# A nanobody on a threonine-rich face: a walk through the interface

Start with an aspartate. It sits on a strand of the target, an acid among threonines, and the binder has an arginine pointed at it. The target is a DUF6923 domain-containing protein from the fungus Colletotrichum, possibly just one domain of it. The binder is a nanobody. Everything here, structures and binding outcomes alike, comes out of a structure prediction model; nothing is measured at the bench.

Target sequence: MGYNAREEYLYAVSQDSDDYKVIRILANGSTTDVAAIKKLTTGLFNSGDVDESGQYWISTGGTDWYQYNLNPGTAGYGTLVSNGTLSGTGGYTIGDWTVVPGAGGGDLWSLGVKGQSAFLLRWNKVTKVFTVVRELGNLTGATGTTVPFWGASYATSDGFLFAFENGSGQVWRISVAGTVANLRMSDAPPSNQNDGARCLDSGAV

Starting binder sequence: QVQLQESGGGLVQPGGSLRLSCAASGSISGFIQTGWYRQPPGKQREWVATIRARGSTDYADSVKGRFAISRDNAKNTVYLQMNDLKPEDTAVYYCNAIKGRRQSWGQGTQVTVSS

Numbers run sequentially along each chain, so they may differ from antibody schemes. That aspartate is the target's D64, and the binder's R54, in CDR2, forms a salt bridge with it. Nearby, CDR1 lies along T42, N46 and T60. CDR3 brings I98 to T93 and F149, and R101 to D96 and D201. Each trial changes the best design so far, which I call the baseline.

## Across the three loops

Trial 1 pairs G30Y in CDR1 with I98Y in CDR3. The G30Y + I98Y variant of the binder is predicted to lose affinity, by a wide margin. In the baseline, G30 only skims the target's T42, G43 and L44, while I98 rests against T93 and F149. The model finds no placement it trusts for the variant, so there are no new contacts to read. Perhaps two bulky aromatic rings are too much here, but the pair can't be split.

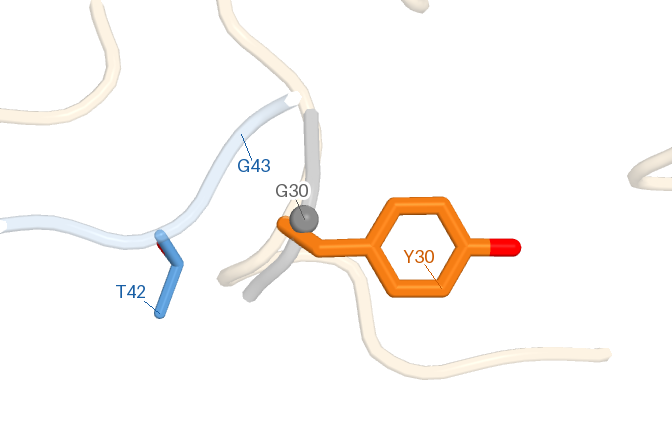
Close-up of G30Y, with the variant laid onto the earlier design's pose: old side chain gray, new one orange, target residues T42 and G43 blue. Only one of the repeated predictions is pictured each time, with dashes for its possible hydrogen bonds; the text follows the consensus of the predictions, so the two can differ.

Trial 2 keeps the starting baseline and tries D58Y in CDR2 with I98H in CDR3. Adding D58Y + I98H to the binder should make binding weaker, the model predicts. D58 starts out against the target's G90 and G91, with its side chain hydrogen-bonded to the backbone of G91. In the variant the whole pose shifts: Y58 now lies against A27 and H98 against G29. Both mutations replace a side chain that fits its surroundings, which may be why the original site is abandoned.

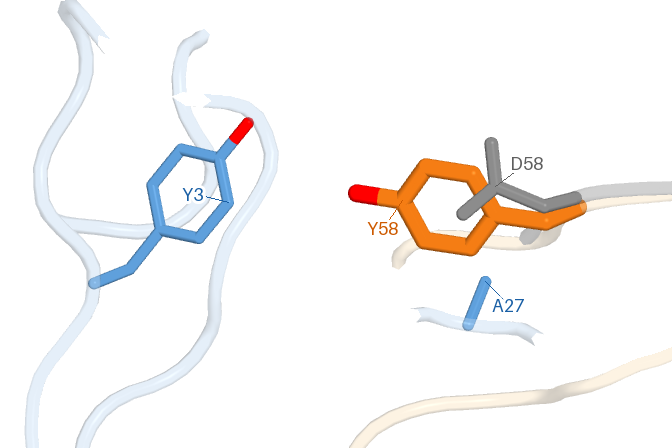
Close-up of D58Y, with the old binder laid onto the new pose and target residues Y3 and A27 drawn.

Trial 3, same baseline, brings S29V in CDR1 and R101P in CDR3. The S29V + R101P variant is a drop; it is predicted to bind the target far worse. S29 gives a backbone hydrogen bond to T42. R101 does much more: its side chain bonds to the backbones of N46 and G151 and forms salt bridges with D96 and D201. Proline has no charge to offer those acids, a likely part of the loss, though again no reliable pose emerges.

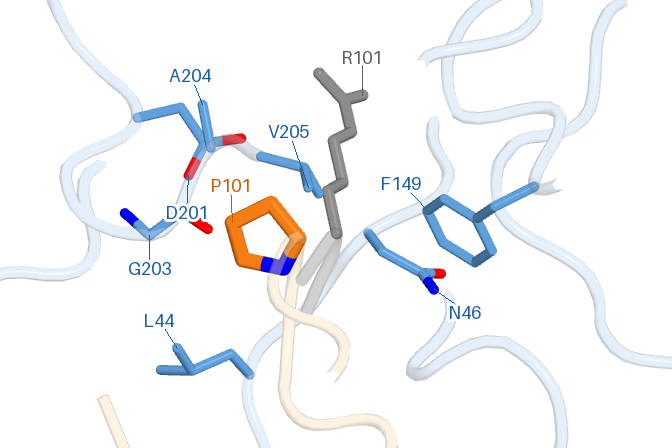
Close-up of R101P, with the variant laid onto the earlier design's pose and target residues including N46, F149 and D201 drawn.

Trial 4, still on the starting baseline, combines I32H in CDR1 with I98F in CDR3. Due to I32H + I98F, the interaction is badly undermined, according to the model. I32 sits against N46, T60 and G61; I98, as before, against T93 and F149. The model can't place the variant with confidence. Histidine is more polar than isoleucine and phenylalanine is bulkier, so either could be at fault.

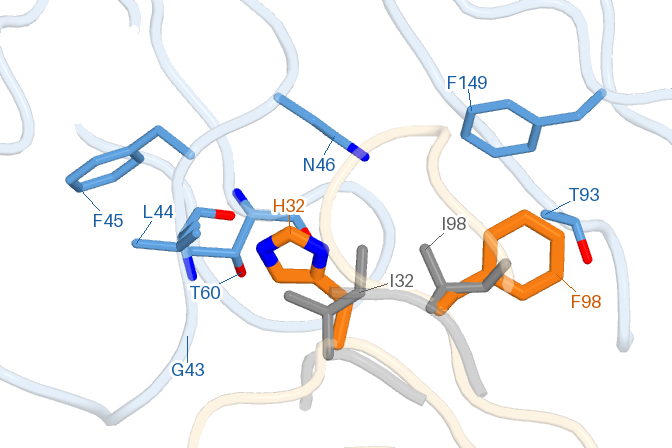
Close-up of I32H + I98F, with the variant laid onto the earlier design's pose and target residues including N46, T60, T93 and F149 drawn.

Trial 5 leaves the baseline where it was and tests D58E in CDR2 with R101S in CDR3. The D58E + R101S variant of the binder loses affinity in the prediction. E58 stays beside G90 and G91 but gives up the hydrogen bond to the backbone of G91. S101 is left with only loose contact to N46, F149 and N166, and both salt bridges are gone. Serine is short and uncharged, so it can't replace what arginine does there; how much E58 adds to the loss is unclear.

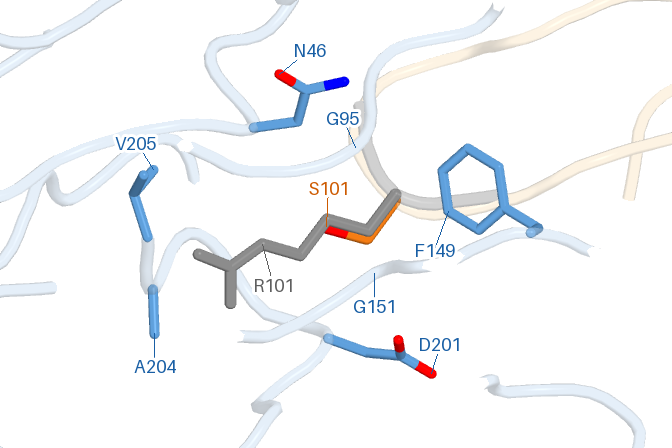
Close-up of R101S, with target residues including N46, F149, G151 and D201 drawn.

## The T42 and D64 edges

Trial 6 is a single mutation, S29R in CDR1, on the starting baseline. Adding S29R to the binder should make binding no different, by the model's estimate. The backbone hydrogen bond from position 29 to T42 disappears, and R29 stays only loosely near T42 and G43. Meanwhile the neighbouring G30 gains a backbone hydrogen bond with L44, and I32 now touches L44 too. Gains and losses may simply cancel.

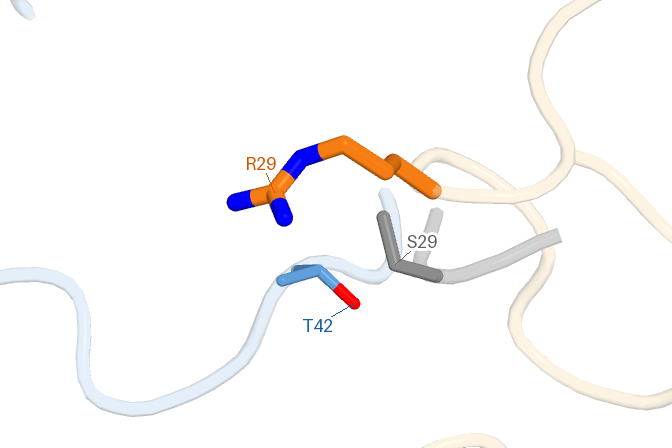
Close-up of S29R, with target residue T42 drawn.

Trial 7 returns to D64 with one mutation, R54N in CDR2. The R54N variant is a keeper; it is predicted to bind the target better. R54 has its salt bridge with D64 and leans on T63 and T85. N54 gives up the charge but keeps a hydrogen bond to D64, stays against T85, and adds a hydrogen bond to the backbone of L86. S56 also picks up the backbone of S87. My inference is that a short polar side chain suits this spot, with an acid and an open backbone both in reach. R54N joins the baseline.

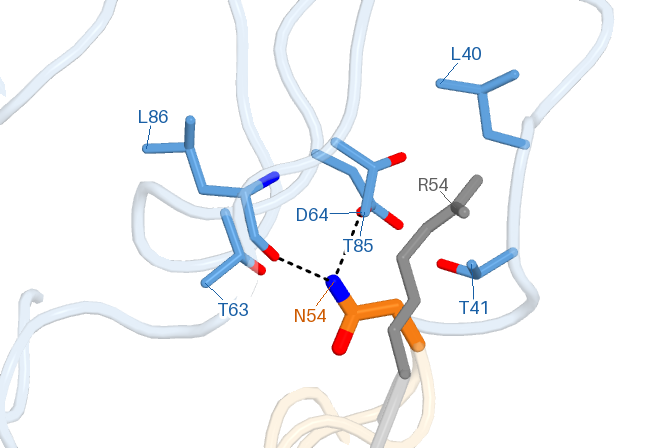
Close-up of R54N, with target residues including T63, D64, T85 and L86 drawn.

## The CDR1 tip and its neighbours

Trial 8 works on that new baseline, with G30P in CDR1 and I98Y in CDR3. Due to G30P + I98Y, the interaction is undermined, the model suggests. Locally this is a puzzle: P30 keeps the backbone hydrogen bond with L44 and even rests on it, and Y98 still meets T93 and F149. The losses are elsewhere. I32 leaves L44, R45 leaves V147, and G100 drops its backbone hydrogen bond to N46. Neither mutation can be singled out.

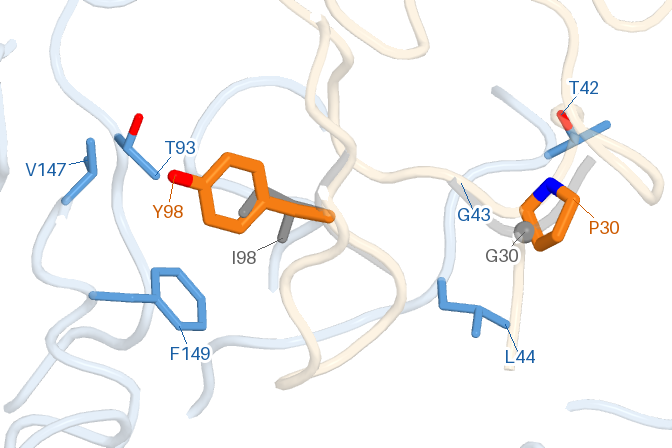
Close-up of G30P + I98Y, with target residues including L44, T93 and F149 drawn.

Trial 9, with the baseline still carrying R54N alone, tries G30R in CDR1. The G30R variant of the binder keeps its affinity, as far as the model can tell. Yet the contact list grows. R30 holds the backbone hydrogen bond with L44 and adds a salt bridge with D18, plus side-chain hydrogen bonds to Y20 and the backbone of Q15. The charges match well, but the contacts don't explain why so much new bonding earns nothing here.

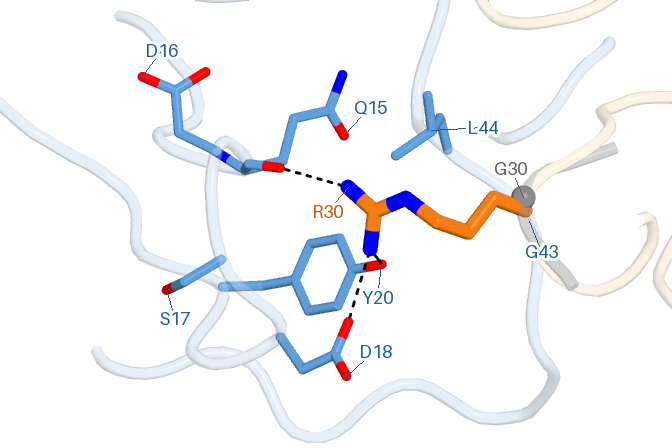
Close-up of G30R, with target residues including Q15, D18, Y20 and L44 drawn.

Trial 10, same baseline, is T57V in CDR2. Adding T57V to the binder should make binding no different, on this prediction. T57 only grazes S87, and V57 has no steady contact at all. S56 loses its hydrogen bond to the backbone of S87 along the way. Position 57 looks peripheral, so its polarity probably matters little.

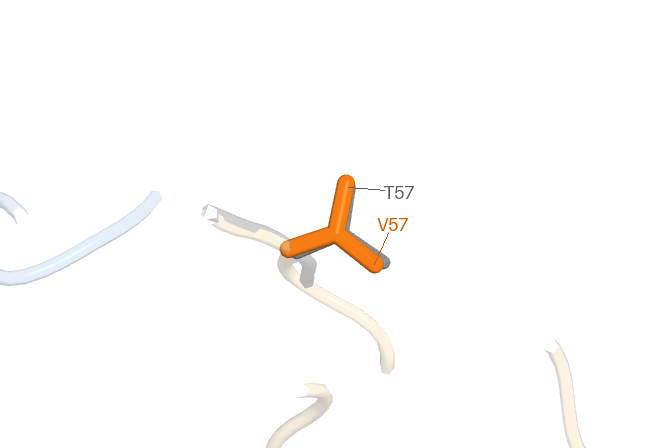
Close-up of T57V, with no target residue close enough to be drawn.

## The T60 strand and CDR2

Trial 11, on the same baseline, puts two mutations in CDR1: S29N + I32Y. This variant is a drop; it is predicted to bind the target far worse. N29 keeps the backbone hydrogen bond to T42. Y32 holds on to T60, reaches G61 and bonds to the backbone of I94, but gives up L44 and N46. Further off, R45 leaves V147, and N54 loses both T85 and the backbone of L86. A large ring at position 32 may disturb its surroundings, though S29N comes along with it.

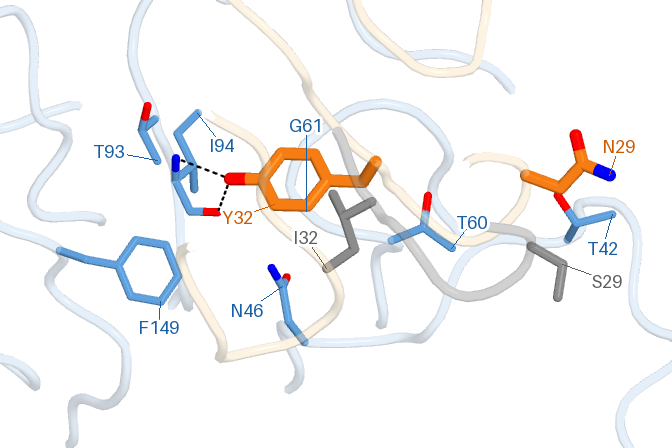
Close-up of S29N + I32Y, with target residues including T42, N46, T60 and I94 drawn.

Trial 12 stays with that baseline and joins I32T in CDR1 to A53G in CDR2. Due to I32T + A53G, the interaction is reinforced in the model's view. I32 touches L44, N46 and T60; T32 keeps T60 and hydrogen-bonds to the backbone of L44. A53 is only close to T41 and G43, while G53 makes a backbone hydrogen bond to T42. Smaller and more polar seems to suit this threonine-rich patch, but the credit belongs to the pair. Both mutations join R54N in the baseline.

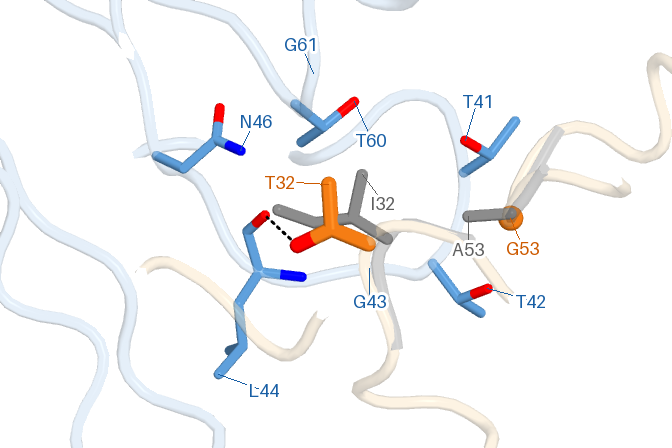
Close-up of I32T + A53G, with target residues including T42, L44, N46 and T60 drawn.

Trial 13 builds on those three, with Q33E in CDR1 and R52H in CDR2. The Q33E + R52H variant of the binder is predicted to keep its affinity. E33 still hydrogen-bonds to T93. H52 swaps arginine's hydrogen bond to T89 for simple contact, and stays against T63. Around them S56 shifts its bond from the backbone of S87 to that of G88, and Q103 leaves F149. The changes plausibly balance out.

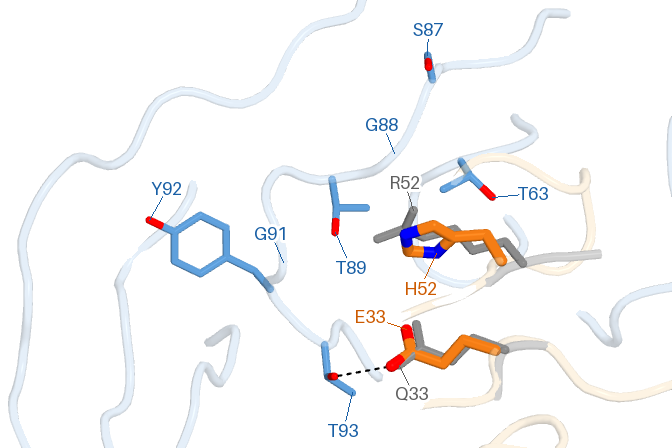
Close-up of Q33E + R52H, with target residues including T63, T89 and T93 drawn.

Trial 14, baseline unchanged, tries G53F + N54L, both in CDR2. Adding G53F + N54L to the binder should make binding much weaker, the model expects. G53 has its backbone hydrogen bond to T42, and N54 its hydrogen bonds to D64 and the backbone of L86. No dependable pose comes back. Leucine can't hydrogen-bond through its side chain, which probably hurts beside D64; the bulk of F53 may hurt as well.

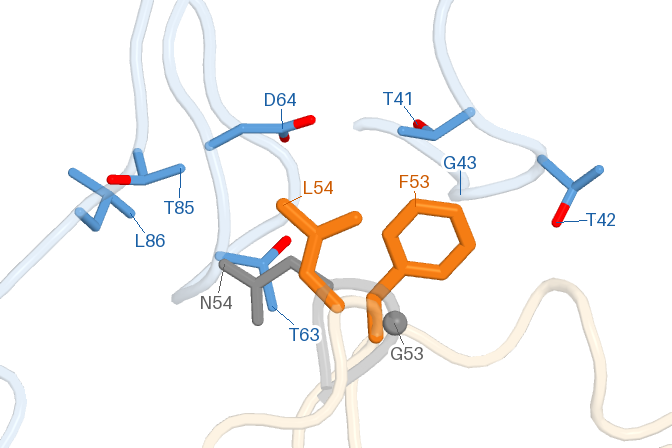
Close-up of G53F + N54L, with target residues including T42, D64, T85 and L86 drawn.

## From the CDR1 tip to the end of CDR3

Trial 15 has the same three-mutation baseline and combines G30R in CDR1 with R52H in CDR2. The G30R + R52H variant is a keeper; it is predicted to bind the target better. R30 makes the same set of bonds as in trial 9, to Q15, D18, Y20 and L44, and H52 again rests on T63 and T89. D58 also gains a hydrogen bond to the backbone of T89, while N54 leaves T85. Opposite charges at R30 and D18 are a fair reason, but neither mutation is isolated on this baseline. Both are carried forward.

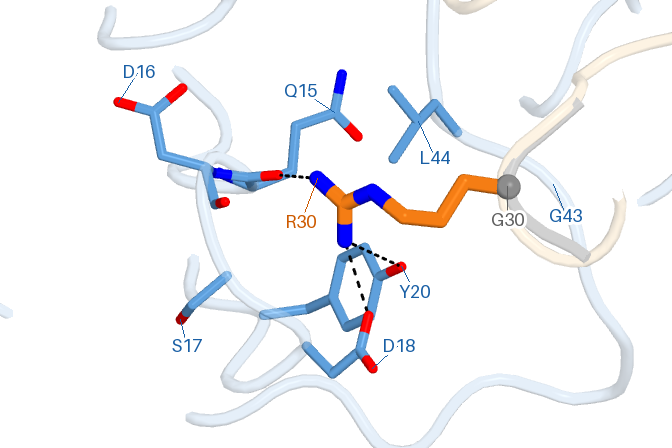
Close-up of G30R, with target residues including Q15, D18, Y20 and L44 drawn.

Trial 16 adds R102Y in CDR3 to that five-mutation baseline. Due to R102Y, the interaction is undisturbed, by prediction. R102 sits loosely near F149, D201 and S202; Y102 stays loosely near F149 and S202. With so little contact before or after, there is probably little to lose, and the baseline stands.

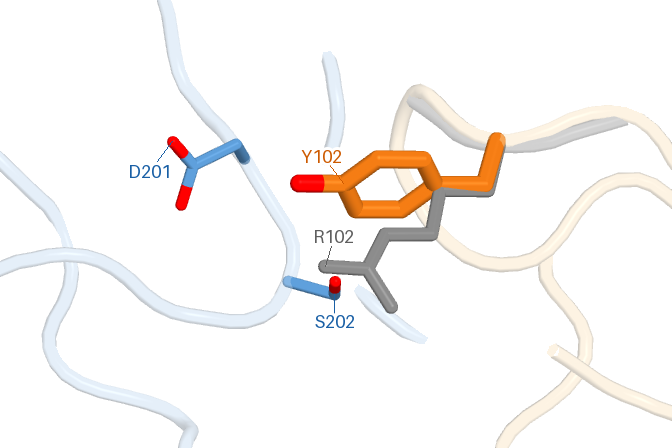
Close-up of R102Y, with target residues D201 and S202 drawn.

## What this target wants from a binder

The best design is the one from trial 15, carrying G30R, I32T, R52H, A53G and R54N. It is predicted to bind far better than the starting binder.

Final binder sequence: QVQLQESGGGLVQPGGSLRLSCAASGSISRFTQTGWYRQPPGKQREWVATIHGNGSTDYADSVKGRFAISRDNAKNTVYLQMNDLKPEDTAVYYCNAIKGRRQSWGQGTQVTVSS

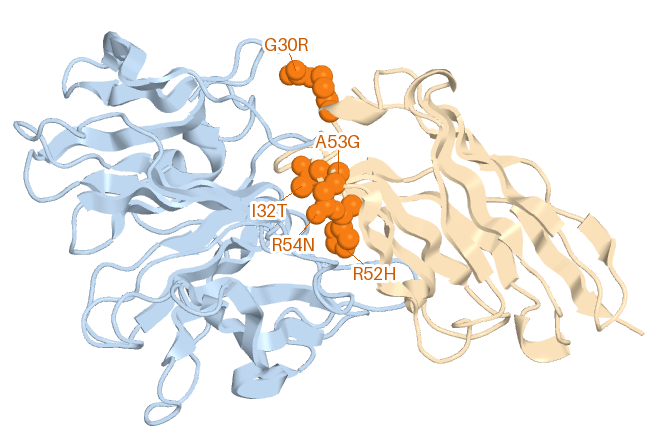
The whole final complex, target pale blue and binder pale orange, with the side chains that differ from the start as orange spheres.

So, what do the predictions favor? At position 54, a short polar side chain that can bond to D64 and the backbone of L86. Asparagine improves on arginine by itself, while leucine appears only in a losing pair. Next door, glycine at 53 sits in a winning pair and phenylalanine in a losing one, so keep that position small.

At position 32, threonine belongs to a gain, and histidine and tyrosine to large losses, always with a partner mutation. Small and modestly polar is the sensible bet. At position 30, arginine reaches D18 and is harmless alone, then part of a gain; tyrosine and proline appear only in losing pairs.

In CDR3, keep R101 for the acidic and backbone partners around it, and I98 for T93 and F149. Every replacement tried at either position is in a losing pair, so the warning is consistent, if never isolated. The same goes for D58 beside the glycines G90 and G91.

Positions 29, 57 and 102 look forgiving: S29R, T57V and R102Y each leave the prediction where it was. The framework contacts, R45 and W47 among them, are never mutated here, so their worth remains untested.